# Nanobody side-chain swaps against a RimJ/RimL family N-acetyltransferase

The target is a RimJ/RimL family protein N-acetyltransferase from Niveibacterium.

Target sequence: MLTAPPPKLQLEPLAAHHAAPFWPHAQDAALYAYVPIEQPESEVAVAAWFARLAAGAPAALQEEWLNWAVVLPTEDAVAGIVQATVVPDGEAELAYLIAPAFWQRGIGYHAVRMMIDWLWRERAVTTLRAVADTRNLRSQQLLERLGFVLAGEVPSSIRGEPSIDRVYAGHVRGVQRVA

Starting nanobody, numbered sequentially along the chain: QVQLQESGGGLVQPGSSLRLSCAASGFAIDGVFMHWVRQAPGKGPEWVSIITARKGSTNYATSVKGRFSISRDNPSKTLYLQMNSLRPEDSAVYYCARIGSWGLTSELGWALFPYRGQGTQVTVSS

Co-folded model of the target and the binder:
């Protein structure tokens, strides 16, 4: 880890056209095990989903919903998405979804780090929060590697079934920088 | 074991005040963003107010700004909505709620609030 180079990836503002390079990897059911979304049945469904995310938050809310595609240019692939819900007081809730084909390659870690750096610079975000299902050990371990600390649990729901999210708290100055 | 329960609604005259409560059991309410949302008969949900997690910053829908105040008491895990100068158009079932991160649409709807209590009825009638 400390001696490995960071993966070459780019964060692009999420758009419907990211569906095509993501679709080959979006079909693995493990991607959806612990998130409250329905597995898309087609590339067209992925494109529609990405378009809805890109539309942002309803105007009535005073929040900003930011979504990026995690692009791997040398592989002509989209590995997943990273997301932030930003409020004016400098707090943000983070989420991420990385396809299993890209696990254990540092991609999720570096994508979230890049998003955190952007949020600090472009939105003055200093306080971070993320949730992960209590059963989602991979996501919890990634948050801990990023310097987040477990702060509690909250009720949630996955496709109509009750679930429990672990709440992780972080601060932009506490997040490790890429070496 | 982890749940939200709203209370404090009732039948009141225009100009009255009410204080709604939302008791959280099993979790700390300052760990997530908390919202008040209301639904009048025959209408979709209307967002009312937010209190943010750590910093506790607040904001309000334009229809209630200046009349309603959201607050919380973290030790008792209770969220409040103080409603002053109530109007007939404030009549609704009021819910405390948490927004889901993976919303399906940019339009305000119940899909945004997958976790909420059973609601408390407020009726403002002369």
């Amino acid at each position: 880890m400390l001696t490995a180079p960071p993966p070459k990836l780019q964060l692009e503002p999420l758009a419907a056209h990211h569906a095509a390079p993501f679709w080959p990897h979006a079909q693995d059911a493990a991607l959806y095990a612990y998130v409250p979304i329905e597995q898309p049945e087609s590339e067209v469904a992925v494109a529609a989903w990405f378009a809805r995310l890109a539309a942002g938050a309803p105007a009535a809310l005073q929040e900003e919903w930011l979504n990026w595609a995690v692009v791997l240019p040398t592989e002509d692939a989209v590995a997943g998405i990273v997301q932030a819900t930003v409020v004016p007081d400098g707090e943000a809730e983070l989420a991420y979804l990385i396809a299993p084909a890209f696990w254990q390659r540092g991609i999720g870690y570096h994508a979230v780090r890049m998003m955190i750096d952007w949020l600090w610079r472009e939105r003055a975000v200093t306080t971070l929060r993320a949730v992960a299902d209590t059963r989602n050990l991979r996501s919890q371990q990634l948050l801990e590697r990023l310097g987040f600390v477990l702060a509690g649990e909250v009720p949630s729901s996955i496709r109509g079934e009750p679930s429990i999210d672990r709440v992780y708290a972080g601060h932009v100055r506490g997040v490790q920088r890429v070496a | 074991q982890v749940q939200l329960q709203e209370s404090g609604g009732g039948l009141v005259q225009p100009g009255s005040s009410l204080r709604l409560s939302c008791a959280a059991s099993g979790f700390a309410i300052d760990g997530v963003f908390m919202h008040w949302v209301r639904q009048a008969p025959g209408k979709g949900p209307e967002w009312v107010s937010i209190i943010t997690a750590r910093k506790g910053s607040t904001n309000y829908a334009t229809s209630v700004k200046g009349r309603f105040s959201i607050s919380r008491d973290n030790p008792s895990k209770t969220l409040y909505l103080q409603m002053n100068s109530l109007r007939p158009e404030d009549s609704a079932v009021y819910y405390c709620a948490r927004i889901g991160s993976w919303g399906l649409t940019s339009e305000l709807g119940w899909a945004l609030f997958p976790y909420r209590g059973q609601g408390t009825q407020v009726t403002v009638s002369s």

All structures here are computed, and every effect on binding is a prediction drawn from them, not a measurement.

## G31→L

The first candidate makes the swap G31→L in CDR1, for a large predicted gain over the starting design. Glycine offers only a backbone hydrogen bond to target R129. Leucine keeps that bond and adds packing against target A151, G152 and V154, so the gain probably comes from covering strand surface that glycine cannot reach. This candidate becomes the reference, the design on which the next swaps are made and judged.

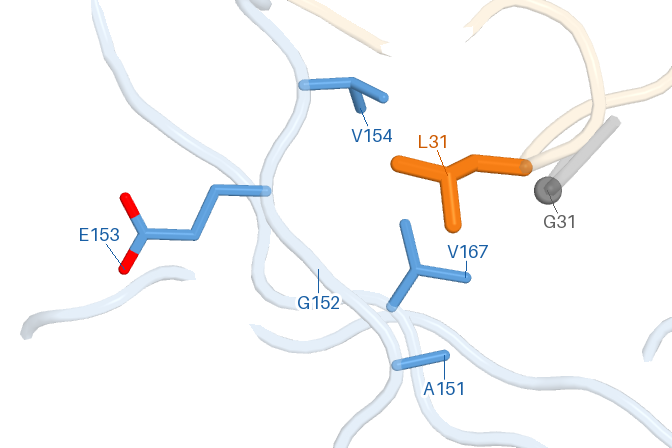
G31→L beside target A151, G152 and V154, with the old side chain gray, the new one orange and target residues blue. Only one of the repeated predictions is pictured each time, with dashes for its possible hydrogen bonds; the text follows the consensus of the predictions, so the two can differ.

## L104→P

With L104→P in CDR3, predicted affinity is about the same. Both residues make a backbone hydrogen bond to target R52. Proline lacks an amide hydrogen but still has a carbonyl to accept a bond, and in this reference the side chain appears to matter little. Leucine stays.

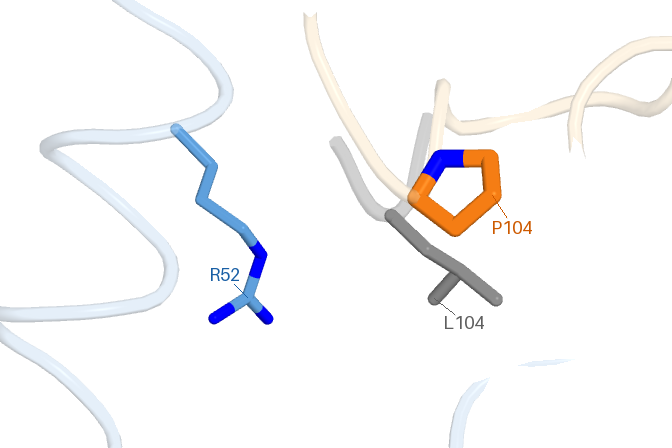
L104→P shown with target R52.

## F33→Y

The CDR1 swap F33→Y is predicted to impair binding. Phenylalanine lies against target V87, E91, E93 and R129, whereas tyrosine keeps only V87. Elsewhere, binder Q3 replaces V2 against target P155. The added hydroxyl may be hard to accommodate here, shifting the ring away from its other partners. The reference keeps F33.

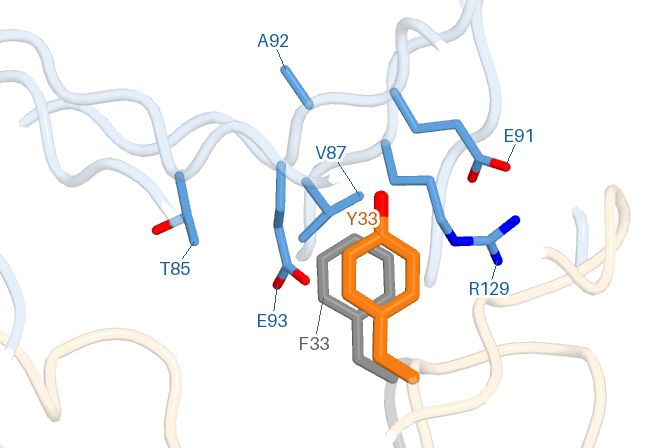
F33→Y among target V87, E91, E93 and R129.

## S101→G

Predicted affinity falls with S101→G in CDR3. Serine only grazes target Q83 and E93, and glycine makes no lasting contact. Binder T52 also loses its packing against target V87, while binder Q3 takes over from V2 at target P155. The faint serine contacts hardly explain the loss, though glycine might loosen the loop. S101 is retained.

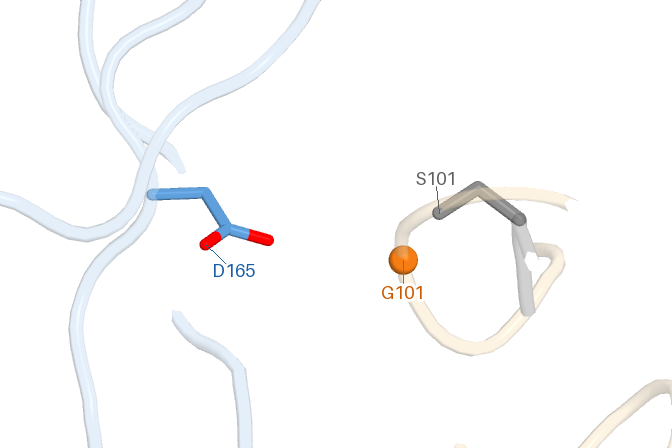
S101→G near target D165, with the old binder superposed on the new pose.

## L31→E

Swapping L31→E in CDR1 brings a large predicted loss. Glutamate preserves the backbone bond to target R129 and adds a salt bridge to it. It still touches target A151 but gives up G152 and V154. The charge pair apparently cannot repay the lost packing and the cost of stripping water from a carboxylate. Together with the glycine result, this suggests that the site favors nonpolar bulk, and L31 stays.

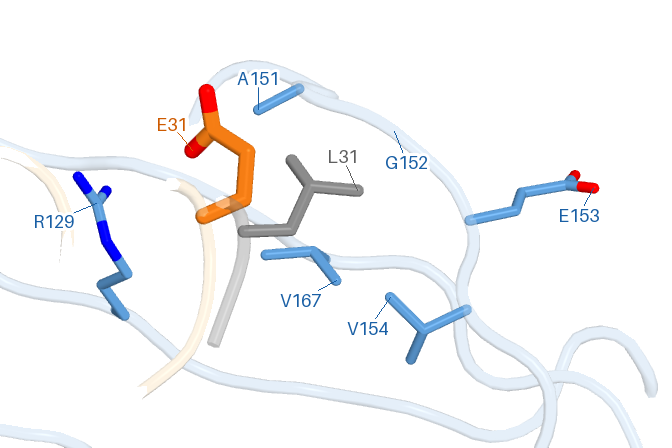
L31→E with target R129, A151, G152 and V154.

## G103→I

In CDR3, G103→I is predicted to improve binding. Glycine sits in marginal contact with target W49, L53 and W65. Isoleucine settles against target L53, W65 and Q83 and makes a backbone hydrogen bond to Q83.

Its neighbors adjust too. Binder S101 gains a hydrogen bond to target E93 and contact with V131, while binder W102 leaves target I81 and binder L104 loses its bond to target R52. Filling a largely hydrophobic space probably outweighs those losses. The reference now carries L31 and I103.

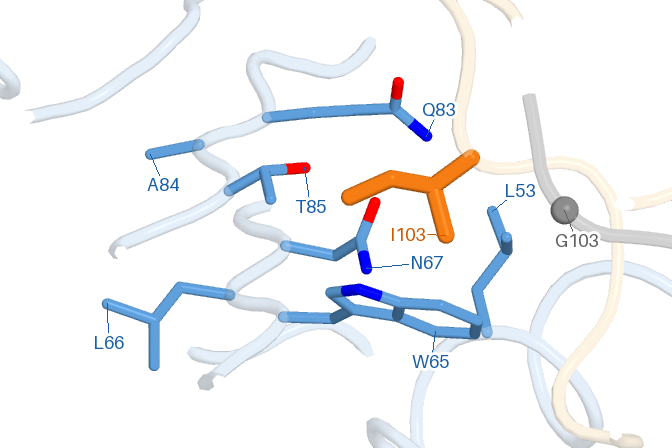
G103→I among target L53, W65, N67 and Q83.

## R54→A

The candidate with R54→A in CDR2 shows no appreciable predicted change. Arginine has no stable partner on the target. With alanine, the backbones of binder residues 54 and 55 hydrogen-bond to target E91, while binder T52 stops packing against it. This looks like an even exchange, and R54 stays.

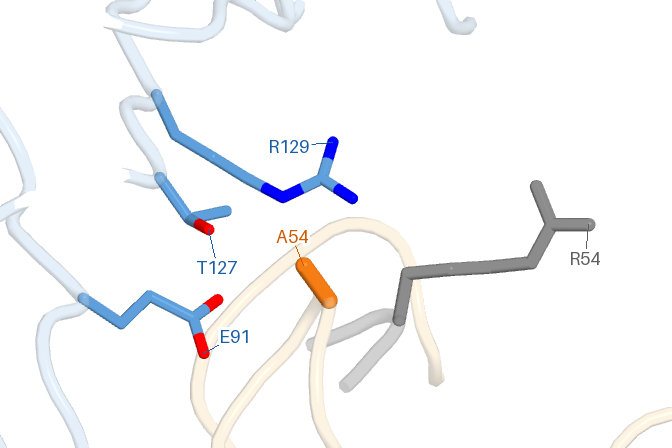
R54→A near target E91, T127 and R129.

## I50→M

Predicted affinity holds steady with I50→M in CDR2. Isoleucine brushes target E63 and V87. Methionine rests more fully on V87, and binder N59 gains a hydrogen bond to the backbone of target Q62. The cost of ordering a more flexible side chain may cancel these additions. The reference is unchanged.

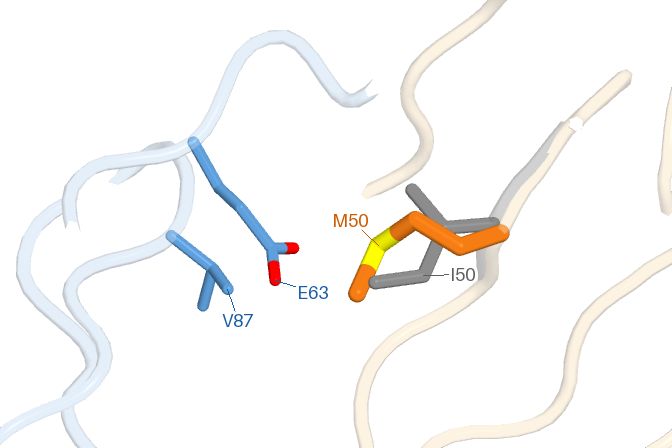
I50→M beside target E63 and V87.

## L104→M

The CDR3 swap L104→M gives neither a predicted gain nor a loss. In the current reference, leucine lies against the target loop residues P36 and I37, and methionine does likewise, as expected of a similar nonpolar side chain. Binder S101 loses its bond to target E93 and binder I103 its contact with target L53, without evident cost. L104 remains.

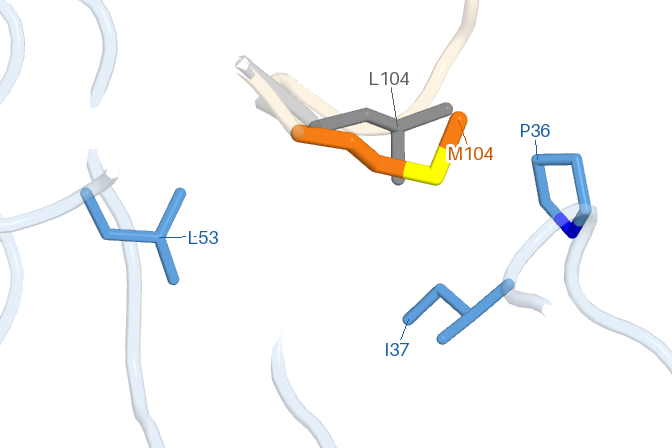
L104→M with target P36, I37 and L53.

## L104→N

With L104→N, predicted binding stays level with the reference. Asparagine trades leucine's packing on target P36 and I37 for a hydrogen bond to the P36 backbone. Binder S101 lets go of target E93 and V131, and binder I103 of target L53. Since proline, methionine and asparagine are each tolerated, position 104 seems permissive. The swap is not carried forward.

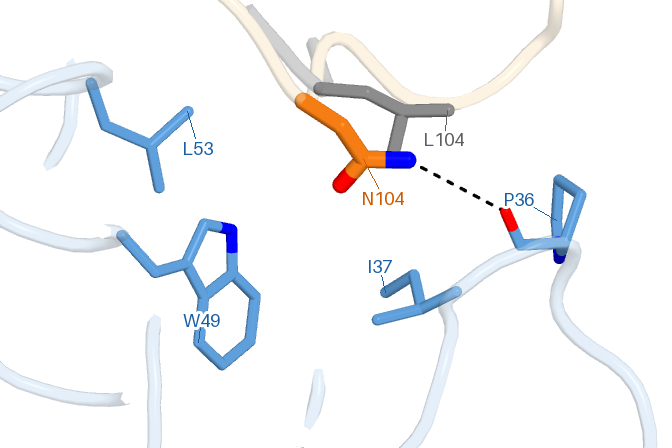
L104→N with target P36, I37, W49 and L53.

## T105→I

T105→I in CDR3 is predicted to diminish binding. Neither residue engages the target much: threonine skims L53 and W65, and isoleucine R52 and W65. These contacts do not explain the result. The effect may be indirect, since binder L108 loses contact with target L61 and binder S101 loses its bond to target E93, although that bond also disappears in neutral candidates. Threonine stays.

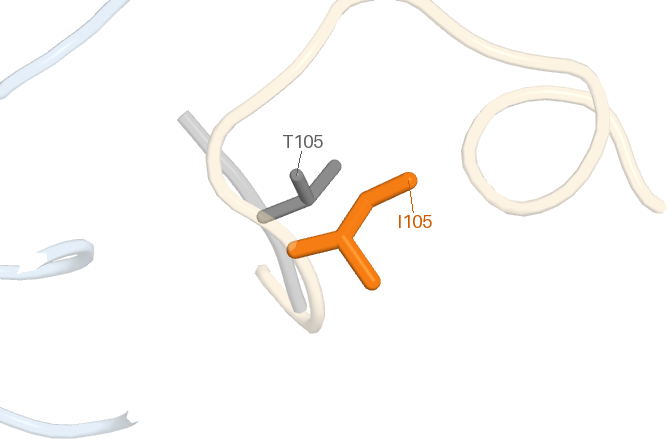
T105→I, with no target residue close enough to be drawn.

## F27→E

The swap F27→E in CDR1 carries a predicted loss. Phenylalanine spans target V154 and P155, while glutamate reaches only P155. Binder N59 also parts from target P88, and binder L108 from target L61. As at position 31, a carboxylate seems a poor substitute for hydrophobic cover over target V154. The reference keeps F27.

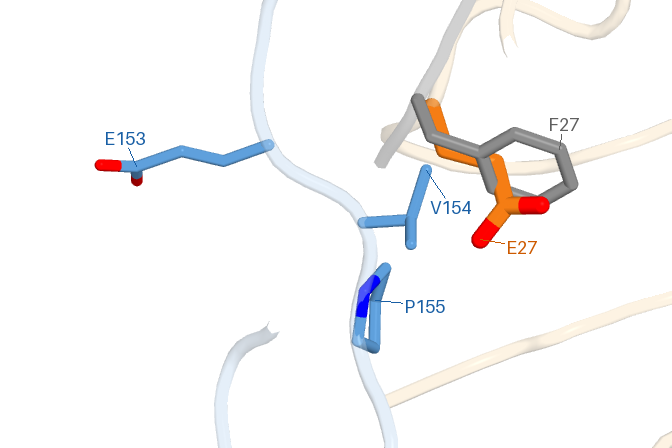
F27→E along target E153, V154 and P155.

## S106→M

When CDR3 takes S106→M, predicted affinity falls. Serine hydrogen-bonds to the backbone of target R52, whereas methionine drops that bond and leans on target W65. A small polar residue may hold this stretch of the loop in place better than a long nonpolar one does. S106 stays.

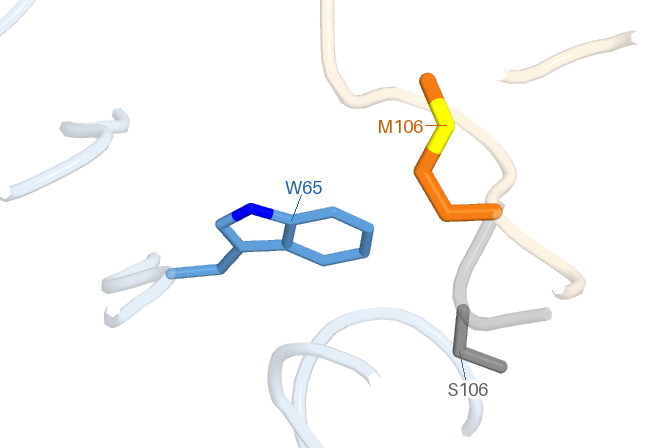
S106→M near target W65, with the old binder superposed on the new pose.

## L112→W

The candidate carrying L112→W in CDR3 is predicted to bind less well. Leucine rests on target W65, and tryptophan extends that contact to target P58 and L61. However, binder L108 loses those same residues, and binder S101 loses target V131. The larger ring probably displaces a neighbor from surface that is already covered. L112 is retained.

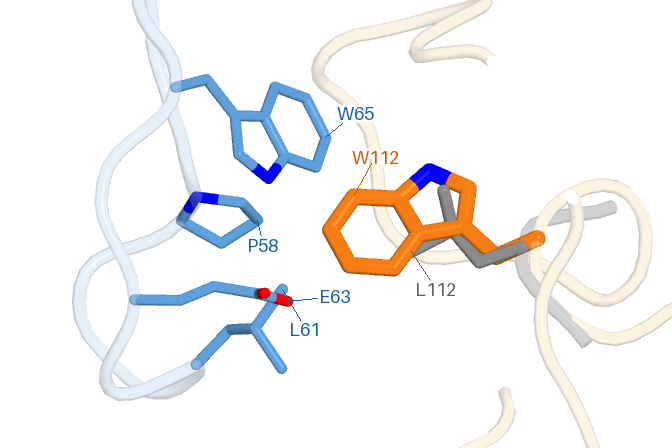
L112→W among target P58, L61, E63 and W65.

## K55→V

K55→V in CDR2 leaves predicted affinity essentially where it is. Lysine hydrogen-bonds to the backbone of target D89 and lies against D89 and E91. Valine gives up D89 and touches target E91 and T127, while binder T52 loses its packing against E91. The two arrangements appear comparable, and the reference keeps lysine.

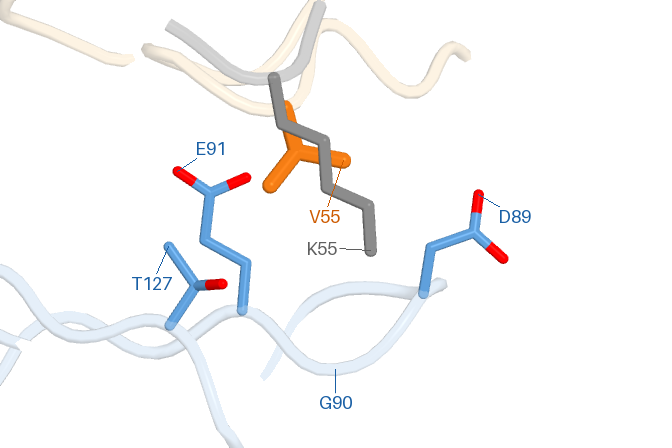
K55→V beside target D89, E91 and T127.

## F113→V

For F113→V in CDR3, the result is a predicted loss. Phenylalanine only just reaches target L61, and valine has no persistent contact. Other contacts shift widely. Binder T52 trades packing on target E91 for a hydrogen bond to D89, and binder N59 moves from target P88 to Q62. Binder R98 gains a salt bridge to target D165, and binder S101 leaves target V131. Such scattered changes suggest that the ring supports the binder's own conformation. F113 stays.

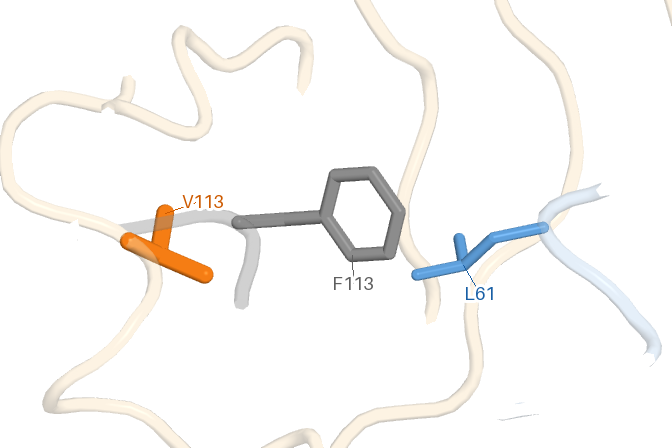
F113→V shown with target L61.

## I99→R

The CDR3 swap I99→R is predicted to boost binding. Isoleucine scarcely meets target E63, while arginine forms a salt bridge with it. A long, positively charged side chain suits this acidic loop residue, and the pairing apparently outweighs the lost hydrogen bond between binder S101 and target E93. R99 joins L31 and I103 in the reference.

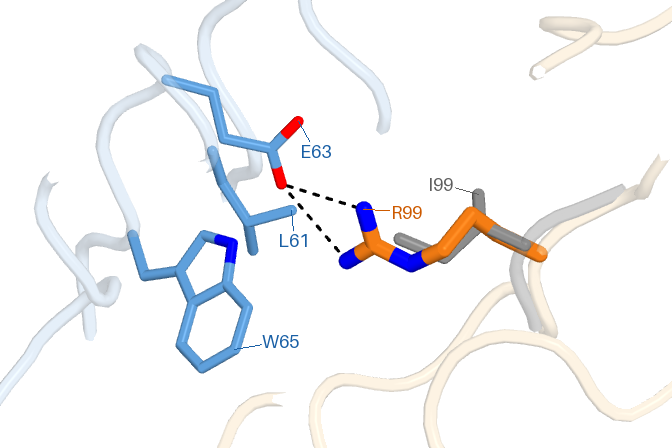
I99→R near target L61, E63 and W65.

## R54→A alongside R99

Made on the reference that includes R99, R54→A has little predicted effect. Here binder R54 sits close to the like charge of target R129. Alanine removes that pairing and makes a backbone hydrogen bond to target E91. Any repulsion is probably mild, perhaps because arginine can turn toward solvent. The swap is not kept.

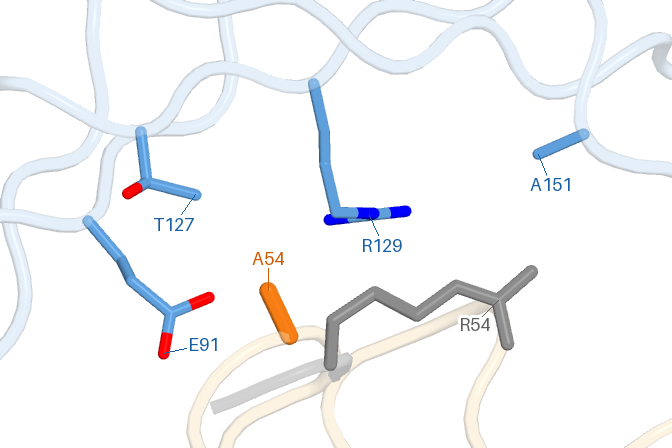
R54→A with target E91, T127, R129 and A151.

## G31→L, G103→I and I99→R together

The best design overall combines these three swaps, with a large predicted gain over the start and a confidently modeled interface.

Final sequence: QVQLQESGGGLVQPGSSLRLSCAASGFAIDLVFMHWVRQAPGKGPEWVSIITARKGSTNYATSVKGRFSISRDNPSKTLYLQMNSLRPEDSAVYYCARRGSWILTSELGWALFPYRGQGTQVTVSS

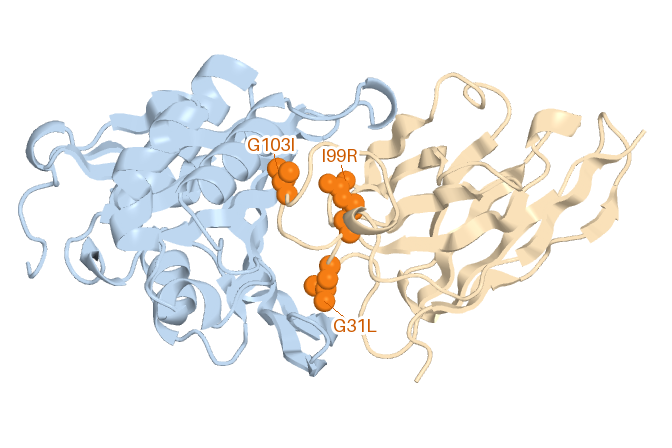
The whole final complex, with the target pale blue, the binder pale orange and the side chains from G31→L, G103→I and I99→R as orange spheres.

## What this target wants from a binder

In CDR1, the predictions favor hydrophobic cover of the target strand from A151 to P155, supplied by binder F27 and L31. They also prefer phenylalanine to tyrosine at binder position 33, against target V87, E91 and E93.

In CDR3, they favor nonpolar bulk at position 103, against target L53, W65 and Q83, and a positive charge at position 99, facing target E63. Binder W102 packs broadly against target residues including P36, I37 and Y96, although no swap tests its contribution. Binder S101, T105, S106, L112 and F113 each fare better in the predictions than the one alternative tried, even where direct contact is slight.

CDR2 supplies modeled hydrogen bonds to target Q62, D89 and E91, notably through the untested binder residues T52, S57 and N59. Binder positions 50, 54 and 55, like 104 in CDR3, tolerate the swaps tried without predicted benefit.

The predictions argue against glutamate at binder positions 27 and 31, glycine at 31, 101 and 103, larger hydrophobic residues at 105, 106 and 112, and trimming F113 to valine. They tend to favor new contacts that leave useful packing in place: the salt bridge at position 99 replaces almost no contact and helps, while the one at position 31 comes at the expense of hydrophobic cover and does not.